Student: How does a binder grip a surface where greasy side chains sit among charges and strand backbone that needs hydrogen-bond partners? The target is a catfish (Siluroidei) protein with a cytosolic fatty-acid binding domain.

Target: MDAFFGSWTLVTSDNFEKYMEALGLPPAMKEYGQNMKAVVIFSQDGDYIVKKTKMYEATNRTFTFTFKLGEEFDESTIDFRVCKSVLNLEGGKLIHLQKWDGKEATTISEIQDGKLIITFILGDIVSVRTYERI

Starting nanobody: QVQLQESGGGLVQPGGSLRLSCAASGFTVRDSFVSWVRQAPGEGREWVSSIRENTDKTYYADSVKGRFTIARDNVKNTLYLLMDSLKSDDTAVYYCARLAEDVKSRNFVYWGQGTQVTVSS

Predicted structure:
Amino acid sequence: MDAFFGSWTLVTSDNFEKYMEALGLPPAMKEYGQNMKAVVIFSQDGDYIVKKTKMYEATNRTFTFTFKLGEEFDESTIDFRVCKSVLNLEGGKLIHLQKWDGKEATTISEIQDGKLIITFILGDIVSVRTYERI
Amino acid sequence: QVQLQESGGGLVQPGGSLRLSCAASGFTVRDSFVSWVRQAPGEGREWVSSIRENTDKTYYADSVKGRFTIARDNVKNTLYLLMDSLKSDDTAVYYCARLAEDVKSRNFVYWGQGTQVTVSS
Repeated sequence: MDAFFGSWTLVTSDNFEKYMEALGLPPAMKEYGQNMKAVVIFSQDGDYIVKKTKMYEATNRTFTFTFKLGEEFDESTIDFRVCKSVLNLEGGKLIHLQKWDGKEATTISEIQDGKLIITFILGDIVSVRTYERI
Repeated sequence: QVQLQESGGGLVQPGGSLRLSCAASGFTVRDSFVSWVRQAPGEGREWVSSIRENTDKTYYADSVKGRFTIARDNVKNTLYLLMDSLKSDDTAVYYCARLAEDVKSRNFVYWGQGTQVTVSS
């Protein structure tokens, strides 16, 4: 996890509109994902890892998410899914698996060449968002 | 504590009308992103309608546009769903949902207990 800790600003976003449409995000929530002023912050609070997402100028809200690696939990997403979710660190990749209603989605976070790469996978749809360290 | 309590569900004939209510406590409905979400038997949750914080801007799923109206009463701190021209496909448990504020560990949405709407002849 150490490589992930810190603050990361969004610099590129690929195919995220199709990913949001496939999830069925309400129109109001799609406005958050269309915002290119996103910041992701990883930190540690005791035994928990904390992931915060800020979307400046789209909302004043900070979306805070805490987890322990390998521990399954119930997750209510902003797109109104109720998932069984788990995060694991495998080969330097942080893998977030969500399962609901016989479906699954995978989010993969990794560090490549000093950049944070977050890949969103739902069925055949793949979206890639790239962040730079602040 | 944030609480959401739905009411107003029931049995209604096709073409009928119902008004659902969601009484809120622990937060102000006007200052919150609030939604109606439904779940038919054996299916996942389906977003129905939303109203954004601090505006009158409303949003509807294509399946309910022109038939359903979301509204809030800031004095009673209550969210409403006015349902007209009900169809059998509208049969579901209807949930009131609130987008969570900052500093949440694992949940971005607070849910009510749900109220049953059944549309049958």

Tutor: It must combine packing with polar pairing. Every structure and binding change here is a computed prediction, not an observation. Numbering runs sequentially along each chain, without an antibody scheme.

Student: What's the effect of swapping binder tyrosine 59 to arginine, leucine 99 to valine and glutamate 101 to glutamine?

Tutor: Negative, strongly so in the prediction. Tyr59 normally rests on target Pro27 and Ala28, Leu99 meets a largely hydrophobic patch, and Glu101 pairs with target Arg61. The mutant has no reliable pose, and no swap can be singled out. The start remains the running best.

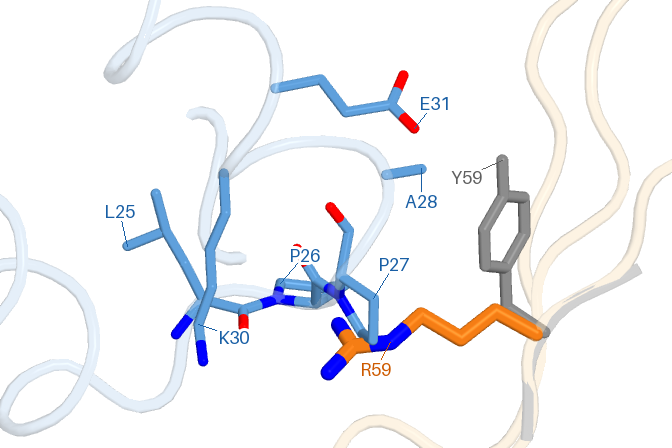
Tyrosine 59 to arginine, overlaid on the earlier pose near target Pro27 and Ala28, with the old side chain gray, the new orange and the target blue. Throughout, dashed lines are the polar contacts of just the one model drawn; the text counts only contacts that most of the models share.

Student: What would you expect from arginine 106 to serine?

Tutor: Expect much stronger binding, probably. The salt bridge to target Glu71 goes, but serine settles against target Phe65, Phe73 and Glu75 and pairs backbones with Ser76. A smaller residue may let the CDR3 loop lie closer. This becomes the running best.

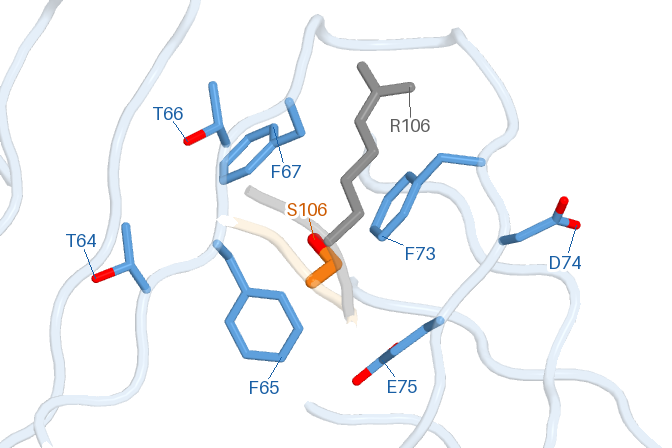
Arginine 106 to serine, near target Phe65, Phe73 and Glu75.

Student: Tell me plainly whether valine 29 to isoleucine, arginine 52 to glutamate and phenylalanine 108 to leucine help or harm.

Tutor: They harm predicted binding. Position 52 loses its bonds to target Ala28 and Glu31, and Leu108 covers less of the target's strands. Either loss could matter; position 29 has no lasting contact.

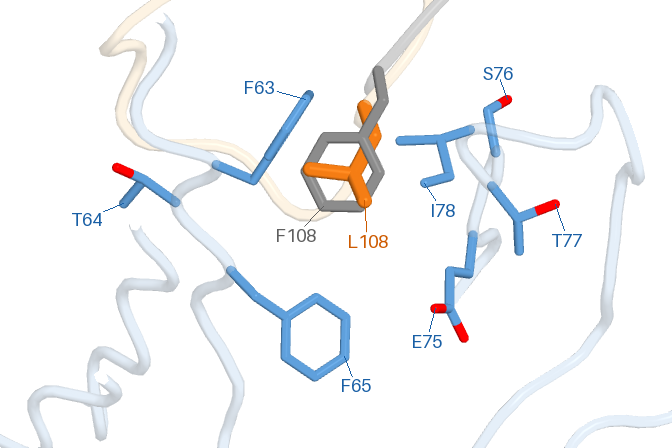
Phenylalanine 108 to leucine, near target Phe63, Phe65 and Ile78.

Student: Is the glutamate 53 to proline mutant a stronger binder?

Tutor: No, it's predicted to be weaker. Proline gives up a salt bridge to target Arg61, apparently without enough in return.

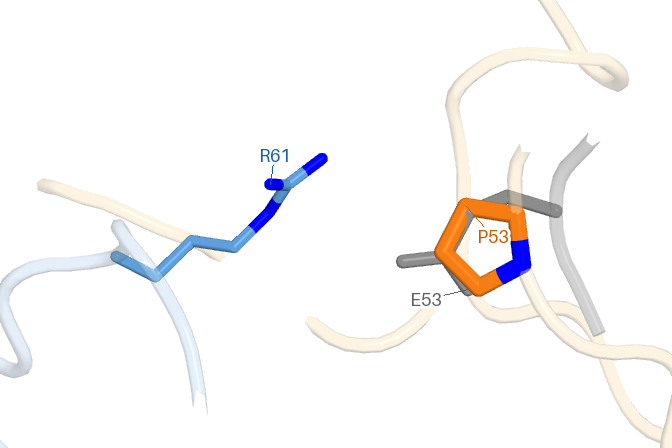
Glutamate 53 to proline, near target Arg61.

Student: What's the effect of phenylalanine 33 to tyrosine?

Tutor: Negative, by a large computed margin. Both rings lie against target Ala28 and Met29, though binder Arg52 loses its hydrogen bond to that alanine's backbone. The hydroxyl may fit poorly, but the contacts hardly explain such a drop.

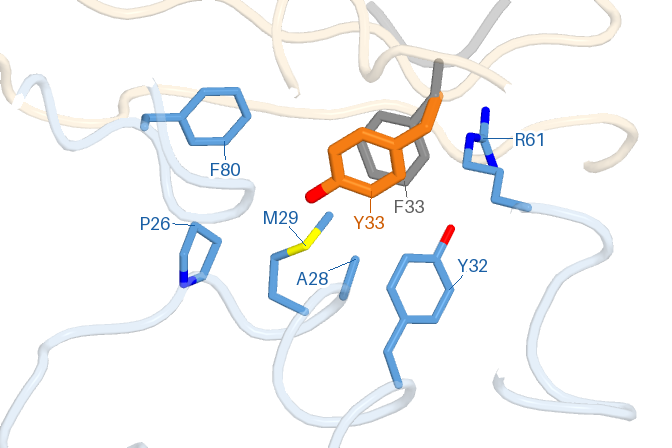
Phenylalanine 33 to tyrosine, near target Ala28 and Met29.

Student: What would you expect from serine 50 to leucine, arginine 52 to valine and phenylalanine 108 to valine?

Tutor: Expect weaker binding, likely. Leu50 gains packing against target Ala28, but Val52 cannot pair with target Glu31, and Val108 misses target Phe63 and Ile78. The losses seem to outweigh the gains.

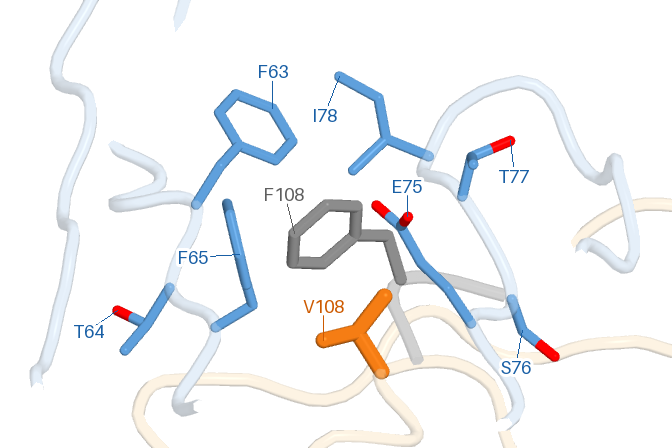
Phenylalanine 108 to valine, near target Phe63, Phe65 and Thr77.

Student: Do phenylalanine 33 to arginine, serine 106 to asparagine and valine 109 to isoleucine help or harm?

Tutor: They harm modelled binding badly, leaving no trustworthy pose. A charge where Phe33 met target Ala28 and Met29 is one suspect, but the other swaps also alter interface residues.

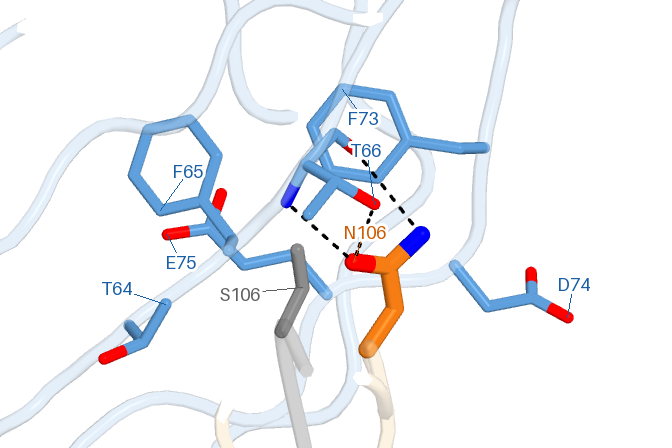
Serine 106 to asparagine, near target Phe65, Phe73 and Glu75.

Student: Is binding stronger with tyrosine 59 to arginine, serine 105 to isoleucine and asparagine 107 to arginine?

Tutor: No, it's predicted to be far weaker. Tyr59's packing and Asn107's hydrogen bond to target Ser76 are at stake, but with the placement uncertain, the cause is too.

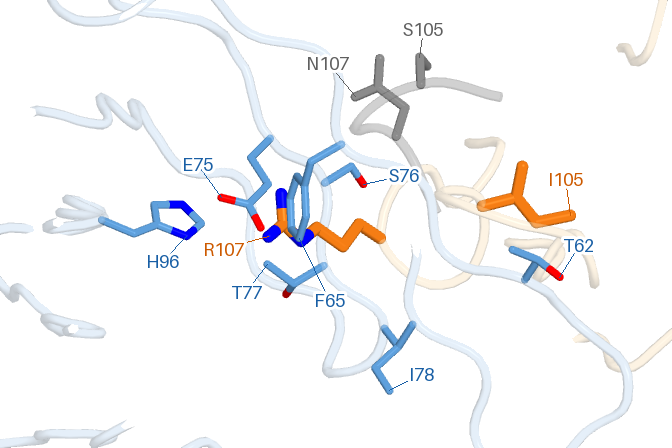
Asparagine 107 to arginine and serine 105 to isoleucine, overlaid on the earlier pose near target Phe65 and Ser76.

Student: What's the effect of arginine 52 to glutamate, alanine 100 to leucine and lysine 104 to proline?

Tutor: Negative, as computed. Position 52 again lets go of target Ala28 and Glu31, and position 100 loses a backbone hydrogen bond to target Arg61. Those losses may explain it, since position 104 only grazes the target either way.

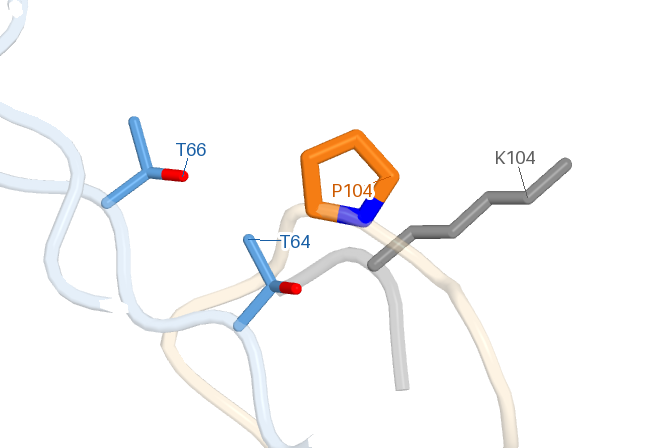
Lysine 104 to proline, near target Thr64 and Thr66.

Student: What should I expect from tyrosine 59 to isoleucine, alanine 97 to phenylalanine and lysine 104 to leucine?

Tutor: Expect much weaker binding. Ala97 sits against target Phe80, where a ring might not fit, but there is no dependable pose to separate that from the other swaps.

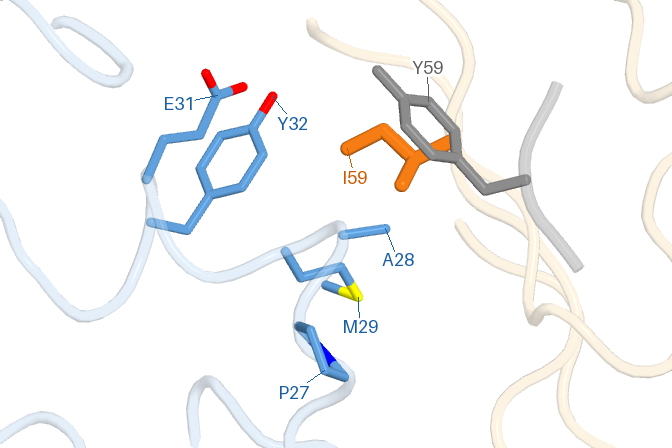
Tyrosine 59 to isoleucine, near target Pro27, Ala28 and Glu31.

Student: Does phenylalanine 108 to leucine alone help or harm?

Tutor: It harms predicted binding greatly. Leucine keeps the backbone bond to target Ser76 but loses the ring's packing across target Phe63, Thr64, Phe65, Thr77 and Ile78. The contacts leave unclear why the earlier triple mutant held some of that packing and suffered less.

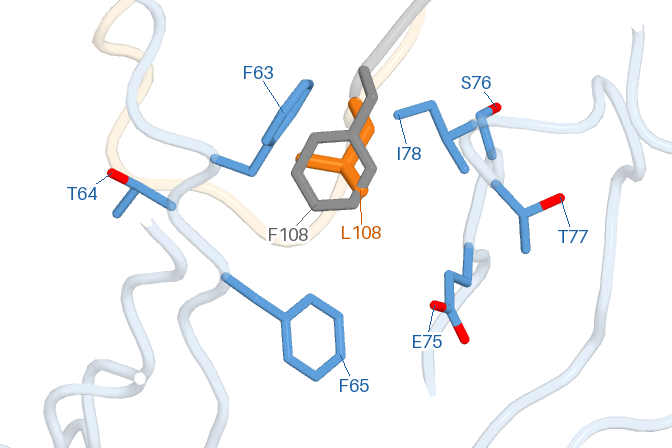
Phenylalanine 108 to leucine, near target Phe63, Ser76 and Ile78.

Student: Is the leucine 99 to tyrosine mutant stronger?

Tutor: No, it's modelled as far weaker, with no settled pose. Leu99 nestles among target Met29, Arg61 and Ile78, which may poorly accommodate a larger, more polar ring.

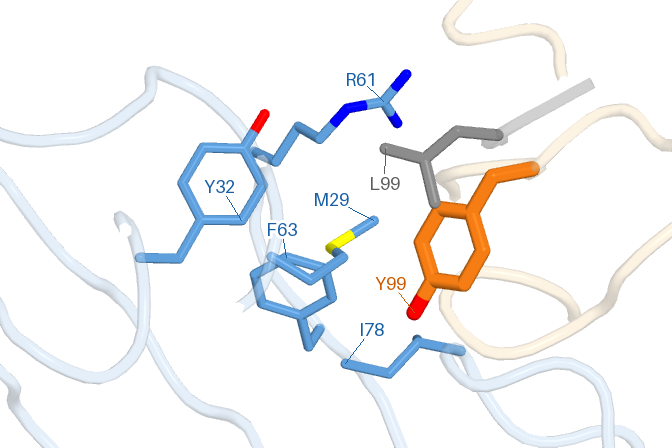
Leucine 99 to tyrosine, near target Met29, Arg61 and Ile78.

Student: What's the effect of glutamate 53 to proline, alanine 100 to leucine and phenylalanine 108 to glutamine?

Tutor: Positive, in the prediction. Positions 53 and 100 release target Arg61, while Gln108 keeps the bond to target Ser76 and lies against Thr77 and Ile78. Binder Leu99 and Glu101 now reach target Phe63, and binder Asp102 pairs backbones with target Thr62. Pro53 hurt alone, so the gain may come from the loop resettling. All three join Ser106 in the running best.

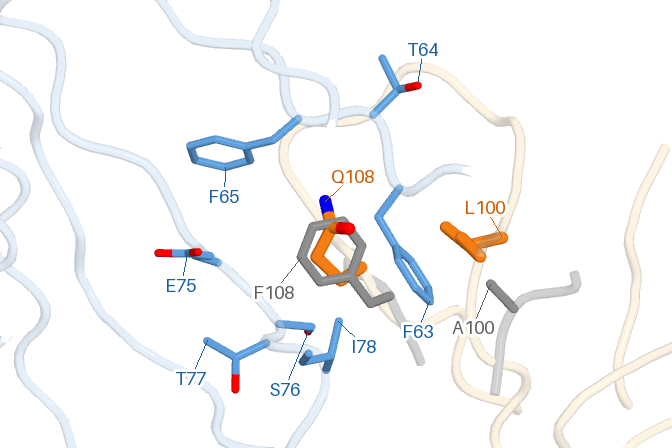
Phenylalanine 108 to glutamine and alanine 100 to leucine, near target Phe63, Thr77 and Ile78.

Student: What would you expect from glutamine 108 to glycine?

Tutor: Expect weaker binding, probably. The backbone bond survives, but this position's packing against target Thr77 and Ile78 disappears. Glycine may also loosen the loop.

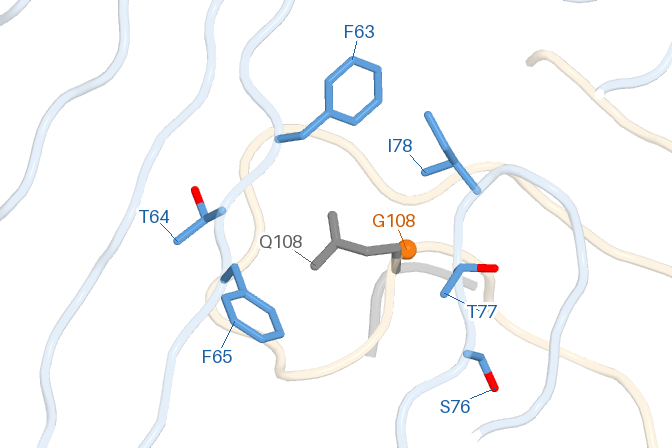
Glutamine 108 to glycine, near target Ser76, Thr77 and Ile78.

Student: Plainly, do leucine 99 to tyrosine, leucine 100 to isoleucine and aspartate 102 to asparagine help or harm?

Tutor: They harm computed binding severely. Tyr99 adds contact with target Phe80 and a hydrogen bond to target Ile78, but Asn102 loses the hydrogen bonds to target Thr62, and binder Trp111 leaves target Val82. Fitting tyrosine in may displace other contacts, though the swaps aren't separated here.

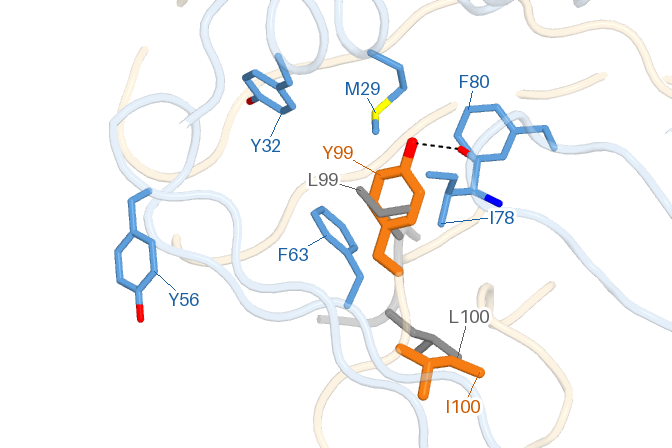
Leucine 99 to tyrosine and leucine 100 to isoleucine, near target Phe63, Ile78 and Phe80.

Student: Is binding stronger with serine 32 to alanine, valine 34 to methionine and arginine 52 to glutamate?

Tutor: Yes, it's predicted to be stronger, and all three carry forward. Ala32 and Met34 make no lasting target contact. Arg52 has already lost its salt bridge in this background, which may be why glutamate is now tolerated; either residue leans on target Tyr32. Binder Leu99 and Glu101 also gain that tyrosine, and binder Trp47 reaches target Ala28. No single swap earns the credit.

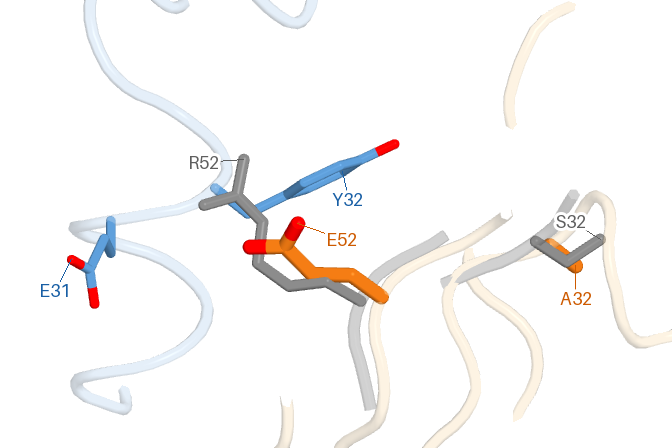
Arginine 52 to glutamate and serine 32 to alanine, with target Glu31 and Tyr32.

Student: Which design is best overall?

Tutor: That one, predicted to bind far better than the start, with a confidently modelled interface. It carries Ala32, Met34, Glu52, Pro53, Leu100, Ser106 and Gln108.

Final nanobody: QVQLQESGGGLVQPGGSLRLSCAASGFTVRDAFMSWVRQAPGEGREWVSSIEPNTDKTYYADSVKGRFTIARDNVKNTLYLLMDSLKSDDTAVYYCARLLEDVKSSNQVYWGQGTQVTVSS

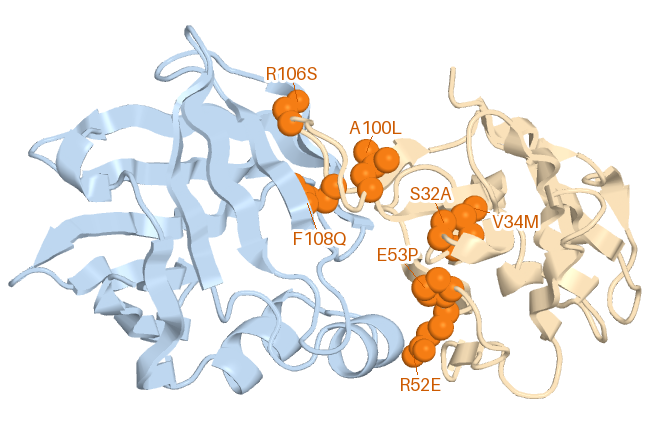
The final complex, target pale blue and binder pale orange, with side chains that differ from the start as orange spheres.

Student: So what does this target want?

Tutor: The predictions favor hydrophobic packing bordered by backbone pairing. Binder Phe33, Trp47 and Tyr59 cover the target helix around Ala28, while binder Leu99 spans target Met29, Tyr32, Phe63 and Ile78. Framework Val37, Trp47 and Trp111 meet target Phe80, though no swap tests them.

Along the strands, binder Asp102, Ser105 and Gln108 pair backbones with target Thr62, Thr64, Thr66 and Ser76. Position 106 favors small serine over arginine. Position 108 seems to need a side chain that maintains packing: phenylalanine, or glutamine with its companion swaps. Binder Lys57, Glu101 and Lys104 complement target Glu31, Arg61 and Asp45, respectively.

The predictions disfavor tyrosine at binder positions 33 and 99, leucine or glycine at 108, and giving up a salt bridge without compensating contacts.